An exposed isoleucine, set among acidic and polar neighbours, marks a mostly helical site on the stress-response A/B barrel domain-containing protein from Bacteroidia. The binder is a nanobody. All structures here are computed, and every change in binding is a prediction rather than a measurement.

Target sequence: MKNAPSDVLVHHVYFWLHEPDSPDAREQMQRALEELSTIETIRYAHLGVPAATESRDVVDHSYTYSLMLFFDSKEDQDSYQIDSQHLQFVEENQHLWERVIVYDSVKW

Starting nanobody: EVQLVESGGGLVQAGGSLRLSCVASGIDIEDEVMAWYRQPPGNERDWVATIYKDLTKYADSVKGRFTVSRDNAKNTLYLQMNSLEPEDTATYYCWDVWKGIWGQGTLVTVSS

Computed backbone of the complex, before any changes:
Amino acid sequence: MKNAPSDVLVHHVYFWLHEPDSPDAREQMQRALEELSTIETIRYAHLGVPAATESRDVVDHSYTYSLMLFFDSKEDQDSYQIDSQHLQFVEENQHLWERVIVYDSVKW
Amino acid sequence: EVQLVESGGGLVQAGGSLRLSCVASGIDIEDEVMAWYRQPPGNERDWVATIYKDLTKYADSVKGRFTVSRDNAKNTLYLQMNSLEPEDTATYYCWDVWKGIWGQGTLVTVSS
């Protein structure tokens, strides 16, 4: 693996939808996450669903969507937080999810 | 219980100024992304301004005239509105972006 910048911040978000089996809710959420990932300060994005790995006590497959964003700095994440596309994402789609968890991390 | 309560609205002549307040309870706004929105009569809610830490952003229509700020000790968000125009007439709302909490709004009417 190539060396990452020392300031890289990983912003990892898990969403639980109110209606995780609704095709309409999933279509809207996926479209919204794709649009969100176009924000200019995002270095890299992974948009995902639970992987089909074994159900073990330490594995949580219960979420609906995973959003993993890489930023070159905390300043870039702060700019993302205030970005109008981010506000629009929350305003238009917040009704879709019942629970959100965020894990922010940096290189040790 | 988390609440946001706006105040400071009223009737003002074009060219005048108003300062809106949004008092938060049940949360600490210091590290929150906070926003002001407005809803003109008969129209949809429009974004006005956002504040997060030292960062602020404004809609083009209010840039240079409005200033968002906060007083962490009073747990209060402010919107200073200068050089008001009739098109600024709206109900103004504060919003805690990630928690999804809106205030009940305060009406601003700008007469020509």

Numbering runs sequentially along each chain, not by an antibody scheme. The isoleucine is target I82, which initially meets T50, L55 and K57 of the binder's CDR2 loop, while Y52 and K53 of that loop engage target D78. In CDR3, W95, V97 and W98 gather around target V90, and framework Y37 hydrogen-bonds to target E91. Each round alters the template, meaning the best design so far.

## Round 1: positions 52 and 55

Y to F at position 52, together with L to D at position 55, ranks lower than the starting template. Originally both binder residues rest against target D78, with Y52 also reaching target Q81 and L55 target I82. The variant cannot be placed reliably. A new carboxylate near D78 may be repelled, but that effect cannot be separated from the loss of the tyrosine hydroxyl.

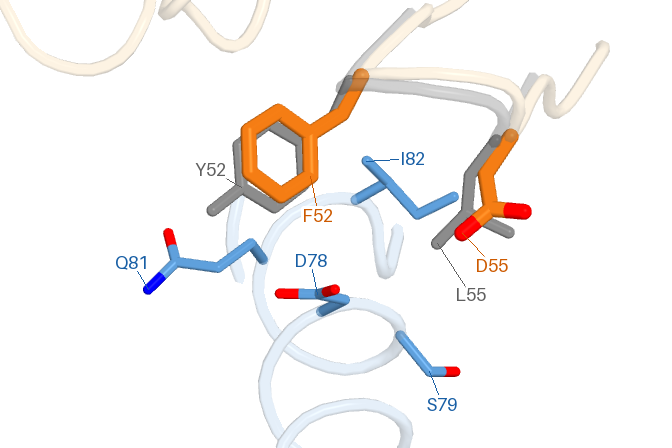
Y to F at position 52 and L to D at position 55, with old side chains gray, new ones orange, and target D78, S79, Q81 and I82 blue. Dashes in these pictures mark polar contacts in a single prediction; a bond that most other predictions lack is treated as absent in the text.

## Round 2: position 52

Y to M at position 52 is predicted to be damaging. No dependable model shows where the methionine goes. A flexible chain is perhaps a poor substitute for a flat ring lying against target D78 and Q81.

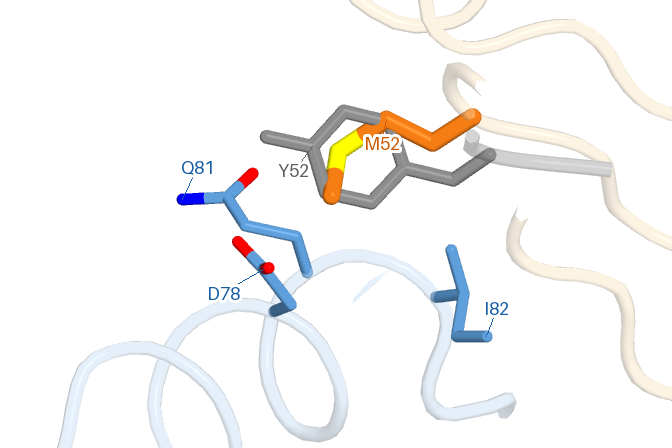
Y to M at position 52, beside target D78, Q81 and I82.

## Round 3: position 55

With L to Y at position 55, the design ranks lower. The leucine spans target D78 and I82, where a larger ring may not fit, although the variant's position is too uncertain to confirm crowding.

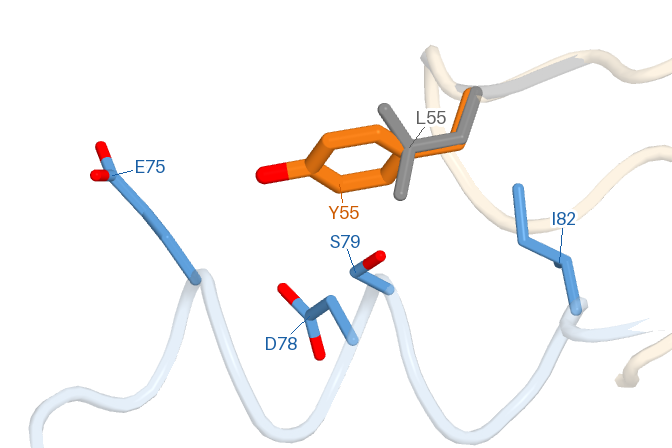
L to Y at position 55, with target E75, D78, S79 and I82.

## Round 4: positions 50 and 97

T to I at position 50, combined with V to M at position 97, is predicted to be advantageous, and both replacements enter the template. Binder I50 keeps threonine's contacts with target I82 and L87, now offering these hydrocarbon side chains a wholly nonpolar partner. Binder M97 retains target L87 and V90 and extends to H86, though valine's backbone hydrogen bond to target Q94 is absent from this model.

Binder Y37 and W95 also gain target L87, W98 trades target H86 and V90 for Q81, and K53 stops packing against target D78. Fuller coverage of the hydrophobic surface is a plausible reason, but neither replacement can be credited alone.

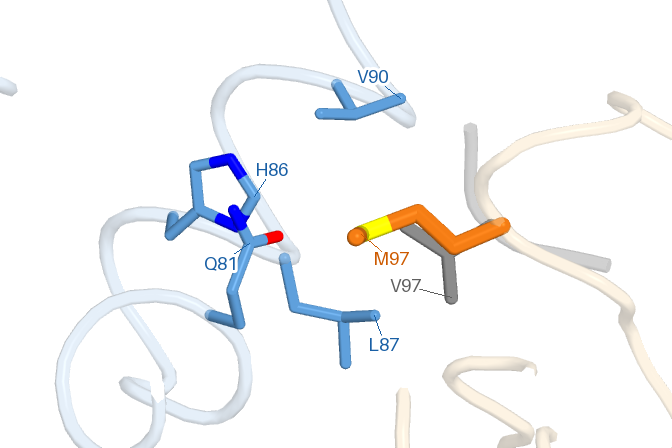
V to M at position 97, with target Q81, H86, L87 and V90.

## Round 5: position 95

W to H at position 95 ranks far lower than the new template. The tryptophan lies across target L87, V90 and E91, whereas the variant yields no trustworthy arrangement. A smaller, more polar ring probably cannot cover the same surface.

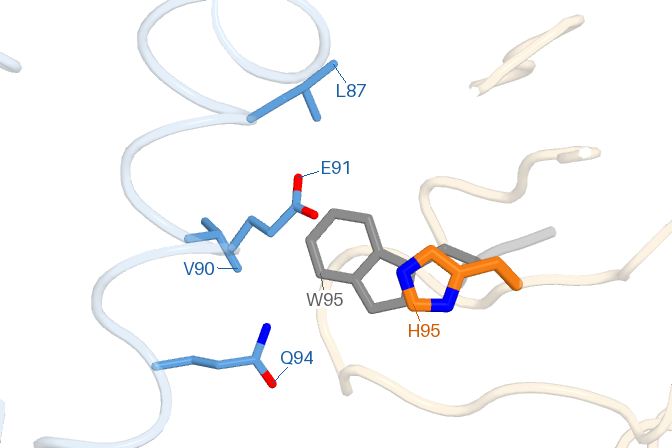
W to H at position 95, facing target L87, V90, E91 and Q94.

## Round 6: position 97

The replacement M to I at position 97 is predicted to be damaging. Isoleucine still meets target L87 and V90 but loses H86. Branched close to the backbone, it appears to lack methionine's reach.

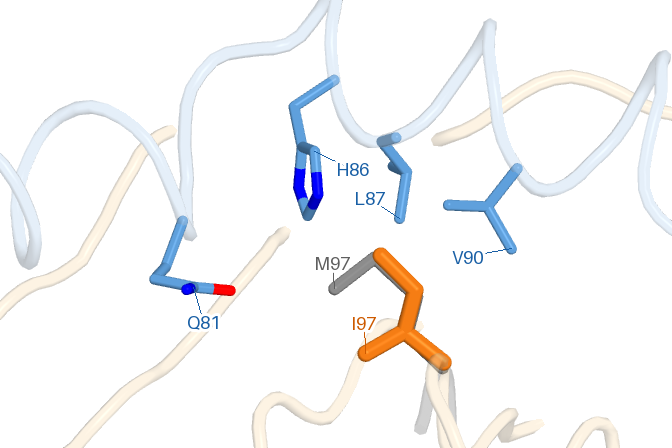
M to I at position 97, near target Q81, H86, L87 and V90.

## Round 7: position 55

L to I at position 55 ranks lower. Contact with target I82 survives, but that with D78 goes, as does a salt bridge that binder K57 makes to target D83 in the template. Since the two side chains are isomers, shape is the likely cause.

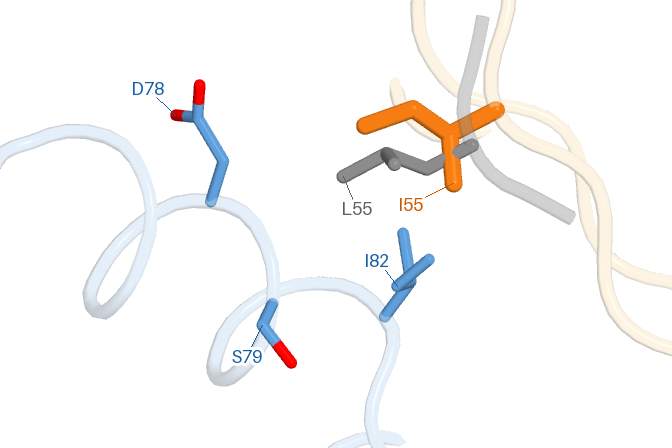
L to I at position 55, beside target D78, S79 and I82.

## Round 8: position 57

K to R at position 57 ranks higher and is carried forward. In place of lysine's salt bridge to target D83, arginine lies against target I82 and S84 and hydrogen-bonds to the I82 backbone. The charge is unchanged, so the benefit may come from the broad guanidinium group, which can both pack and donate hydrogen bonds. Elsewhere binder K53 regains packing with target D78, while binder W47, I50 and W102 lose target S84, L87 and E91, respectively.

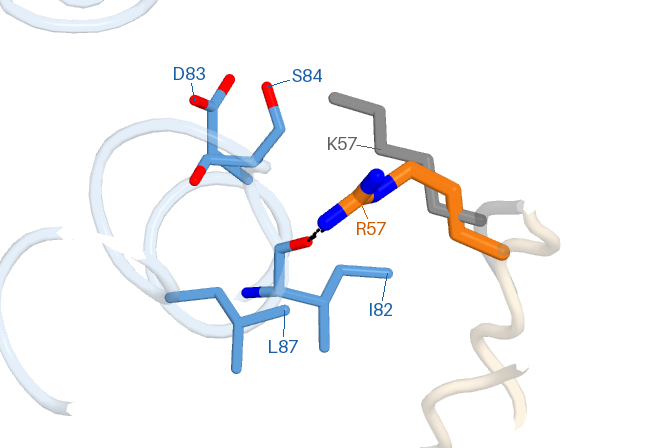
K to R at position 57, with target I82, D83, S84 and L87.

## Round 9: position 55

L to G at position 55 is predicted to be severely damaging. Glycine has no side chain to span target D78 and I82, and it may also loosen the loop. No convincing complex emerges to distinguish these explanations.

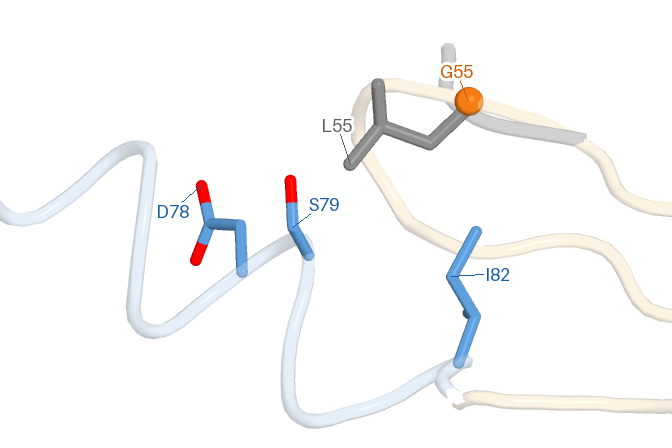
L to G at position 55, overlaid on the earlier design's pose, with target D78, S79 and I82.

## Round 10: positions 50 and 57

Pairing I to L at position 50 with R to G at position 57 gives a design that ranks far lower. Binder L50 keeps target I82 and adds L87, but G57 retains none of arginine's contacts. Binder Y52 gains a hydrogen bond to target D78, while L55 loses that residue and W95 loses target L87. The missing arginine is a reasonable suspect, though the pair does not isolate it.

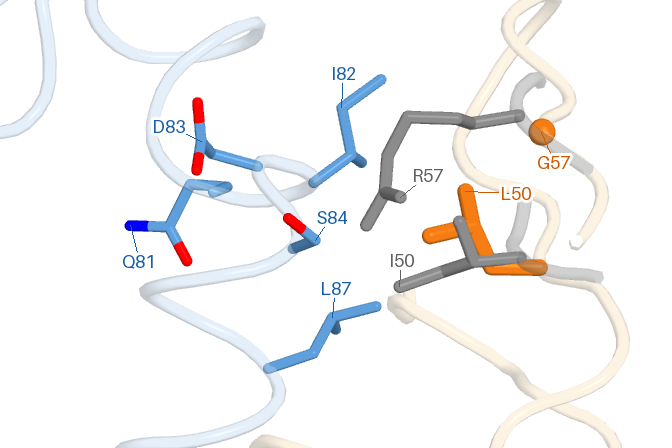
I to L at position 50 and R to G at position 57, with target Q81, I82, D83, S84 and L87.

## Round 11: position 98

W to Y at position 98 is predicted to be advantageous and joins the template. Both aromatic residues lie against target Q81 and hydrogen-bond to it. A smaller ring tipped with a hydroxyl may suit this polar partner, but the unchanged contacts do not explain the gain.

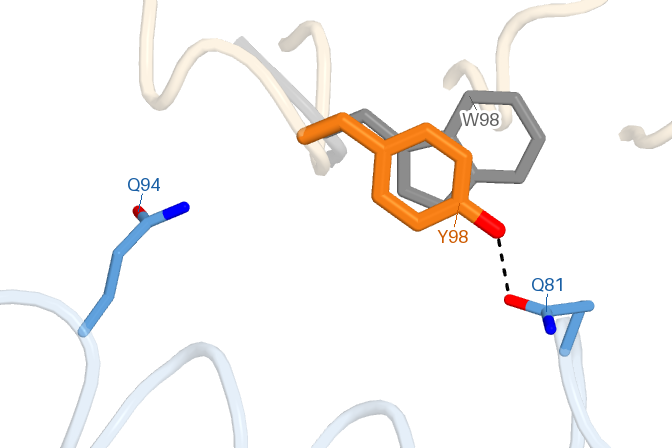
W to Y at position 98, with target Q81 and Q94.

## Round 12: position 51

I to P at position 51 ranks far lower. The isoleucine only grazes target I82, and proline makes no lasting contact. Binder R57 loses target S84, while binder W47, I50 and Y52 gain target S84, L87 and I82, respectively. These shifts hardly account for the result. More probably proline, with its constrained ring and missing amide hydrogen, disturbs the strand supporting CDR2.

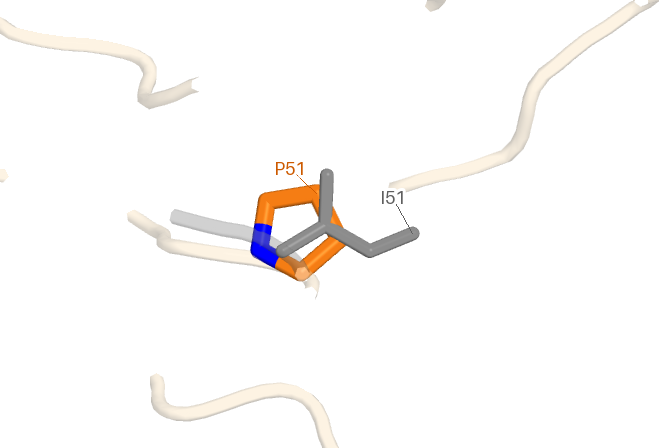
I to P at position 51, with no target residue near enough to draw.

## Round 13: position 97

M to L at position 97 is predicted to be strongly damaging. Leucine preserves packing with target H86, L87 and V90 but lacks the backbone hydrogen bond to target Q94 that M97 makes in the current template. Binder Y37 also loses its hydrogen bond to target E91, and R57 leaves target S84. New contacts form, from binder Y37 and I50 to target L87 and from W47 to target S84. Branching may shift the binder enough to spoil its polar contacts.

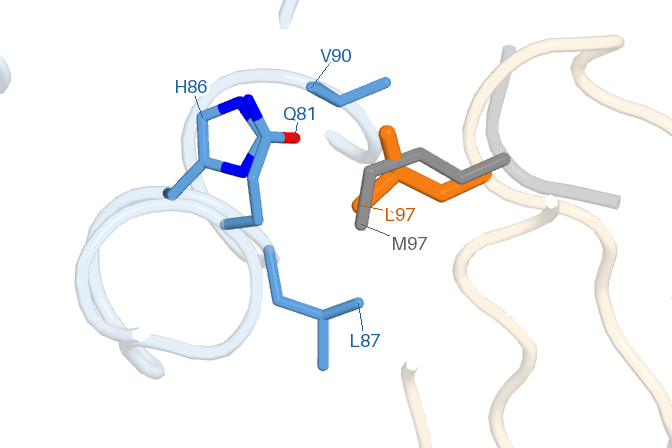
M to L at position 97, facing target Q81, H86, L87 and V90.

## Round 14: position 95

With W to Q at position 95, the design ranks far lower, and its placement is unresolved. Like histidine, glutamine is smaller and more polar than tryptophan, which again suggests that target L87 and V90 need a broad hydrophobic cover.

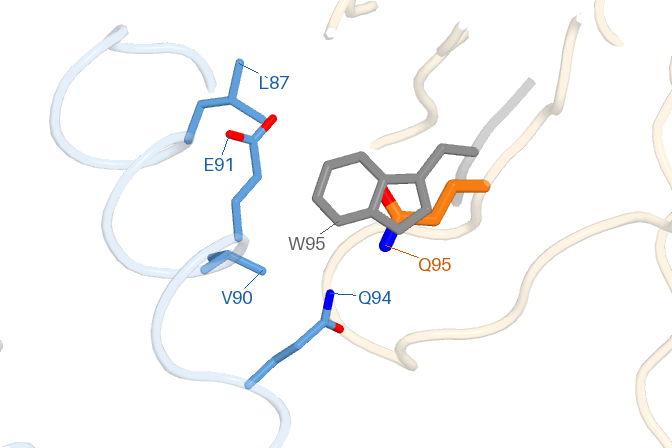
W to Q at position 95, near target L87, V90, E91 and Q94.

## Round 15: position 97

M to Y at position 97 is predicted to be highly damaging. Methionine fits against target H86, L87 and V90, where a rigid ring may be too bulky. Without a reliable model of the variant, this remains an inference.

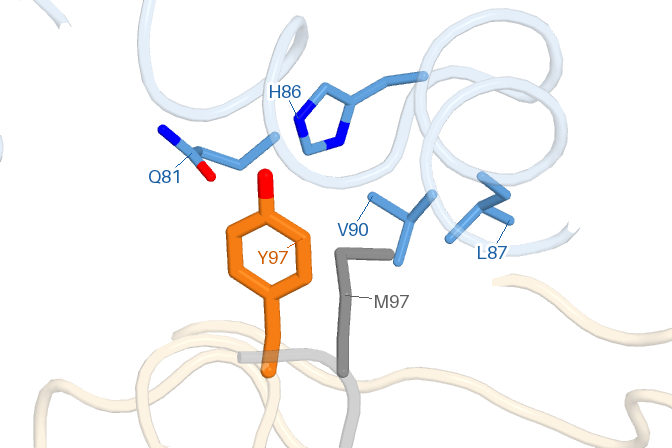
M to Y at position 97, beside target Q81, H86, L87 and V90.

## Round 16: positions 50 and 97

I to T at position 50, made with M to A at position 97, ranks far lower. The restored threonine touches target I82 and L87. Alanine keeps the backbone hydrogen bond to target Q94 but none of methionine's packing. Binder R57 loses its hydrogen bond to target I82 and its contact with S84, although binder Y52 gains target I82 and W95 gains target E91. The lost packing at position 97 probably matters, but either replacement could contribute.

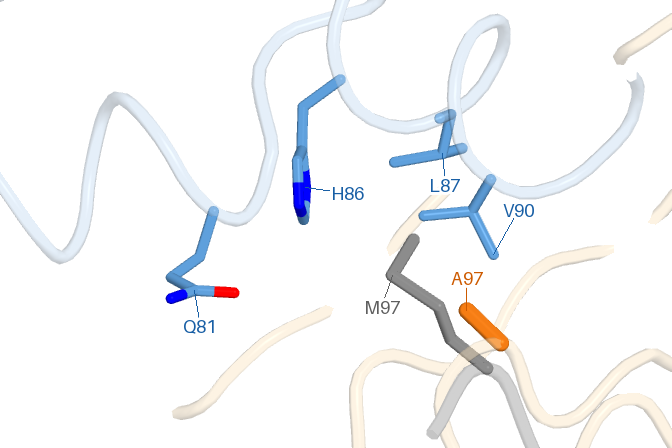
M to A at position 97, with target Q81, H86, L87 and V90.

## Round 17: position 57

R to L at position 57 is predicted to be very damaging. Leucine still touches target I82, but cannot hydrogen-bond to its backbone and no longer reaches S84. Binder K53 loses packing with target D78, while binder W47, I50 and Y52 pick up target S84, L87 and I82, respectively. Nonpolar contact alone seems insufficient here.

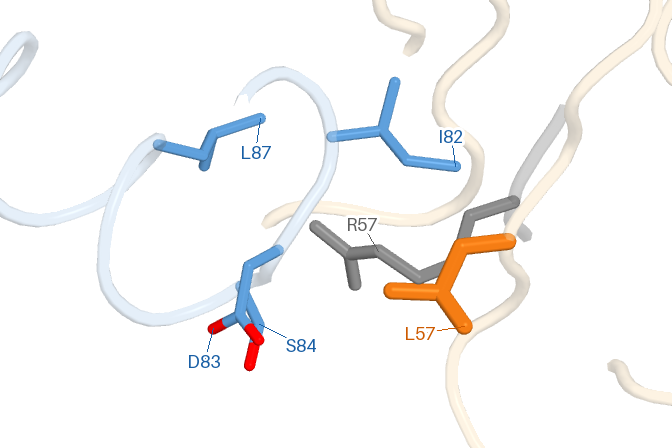
R to L at position 57, near target I82, D83, S84 and L87.

## What the predictions favor

The best design is the template from round 11, which ranks far higher than the start and has a moderately confident predicted interface. It carries T to I at position 50, K to R at position 57, V to M at position 97 and W to Y at position 98.

Final nanobody: EVQLVESGGGLVQAGGSLRLSCVASGIDIEDEVMAWYRQPPGNERDWVAIIYKDLTRYADSVKGRFTVSRDNAKNTLYLQMNSLEPEDTATYYCWDMYKGIWGQGTLVTVSS

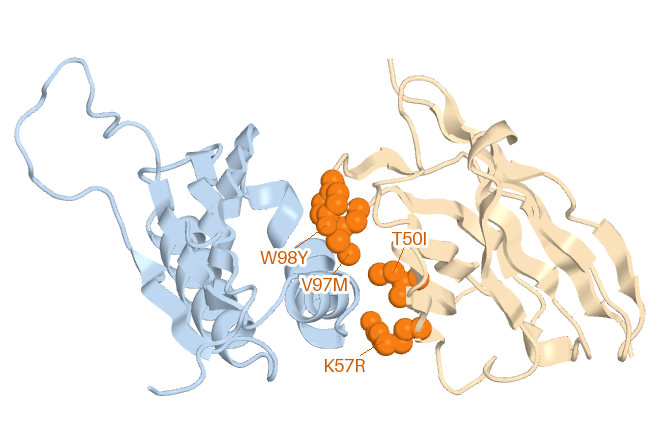
The whole final complex, with the target pale blue, the binder pale orange and side chains that differ from the start as orange spheres.

Over target H86, L87 and V90, the predictions favor hydrophobic side chains of particular shapes: a broad tryptophan at binder position 95 and a long, unbranched methionine at 97. Around target I82, they favor leucine at 55 and an arginine at 57 that can hydrogen-bond to the target backbone. Isoleucine at 50 fits too, though it is never tested alone. Tyrosines at 52 and 98 suit the polar edge formed by target D78 and Q81. Binder K53 and Y37, never varied, pair with target D78 and E91.

The predictions disfavor smaller polar residues at 95, branched or aromatic substitutes for methionine at 97, leucine at 57, methionine at 52, changes of size or branching at 55, and proline at 51. Shape appears to count as much as hydrophobicity, since even conservative nonpolar replacements can rank lower.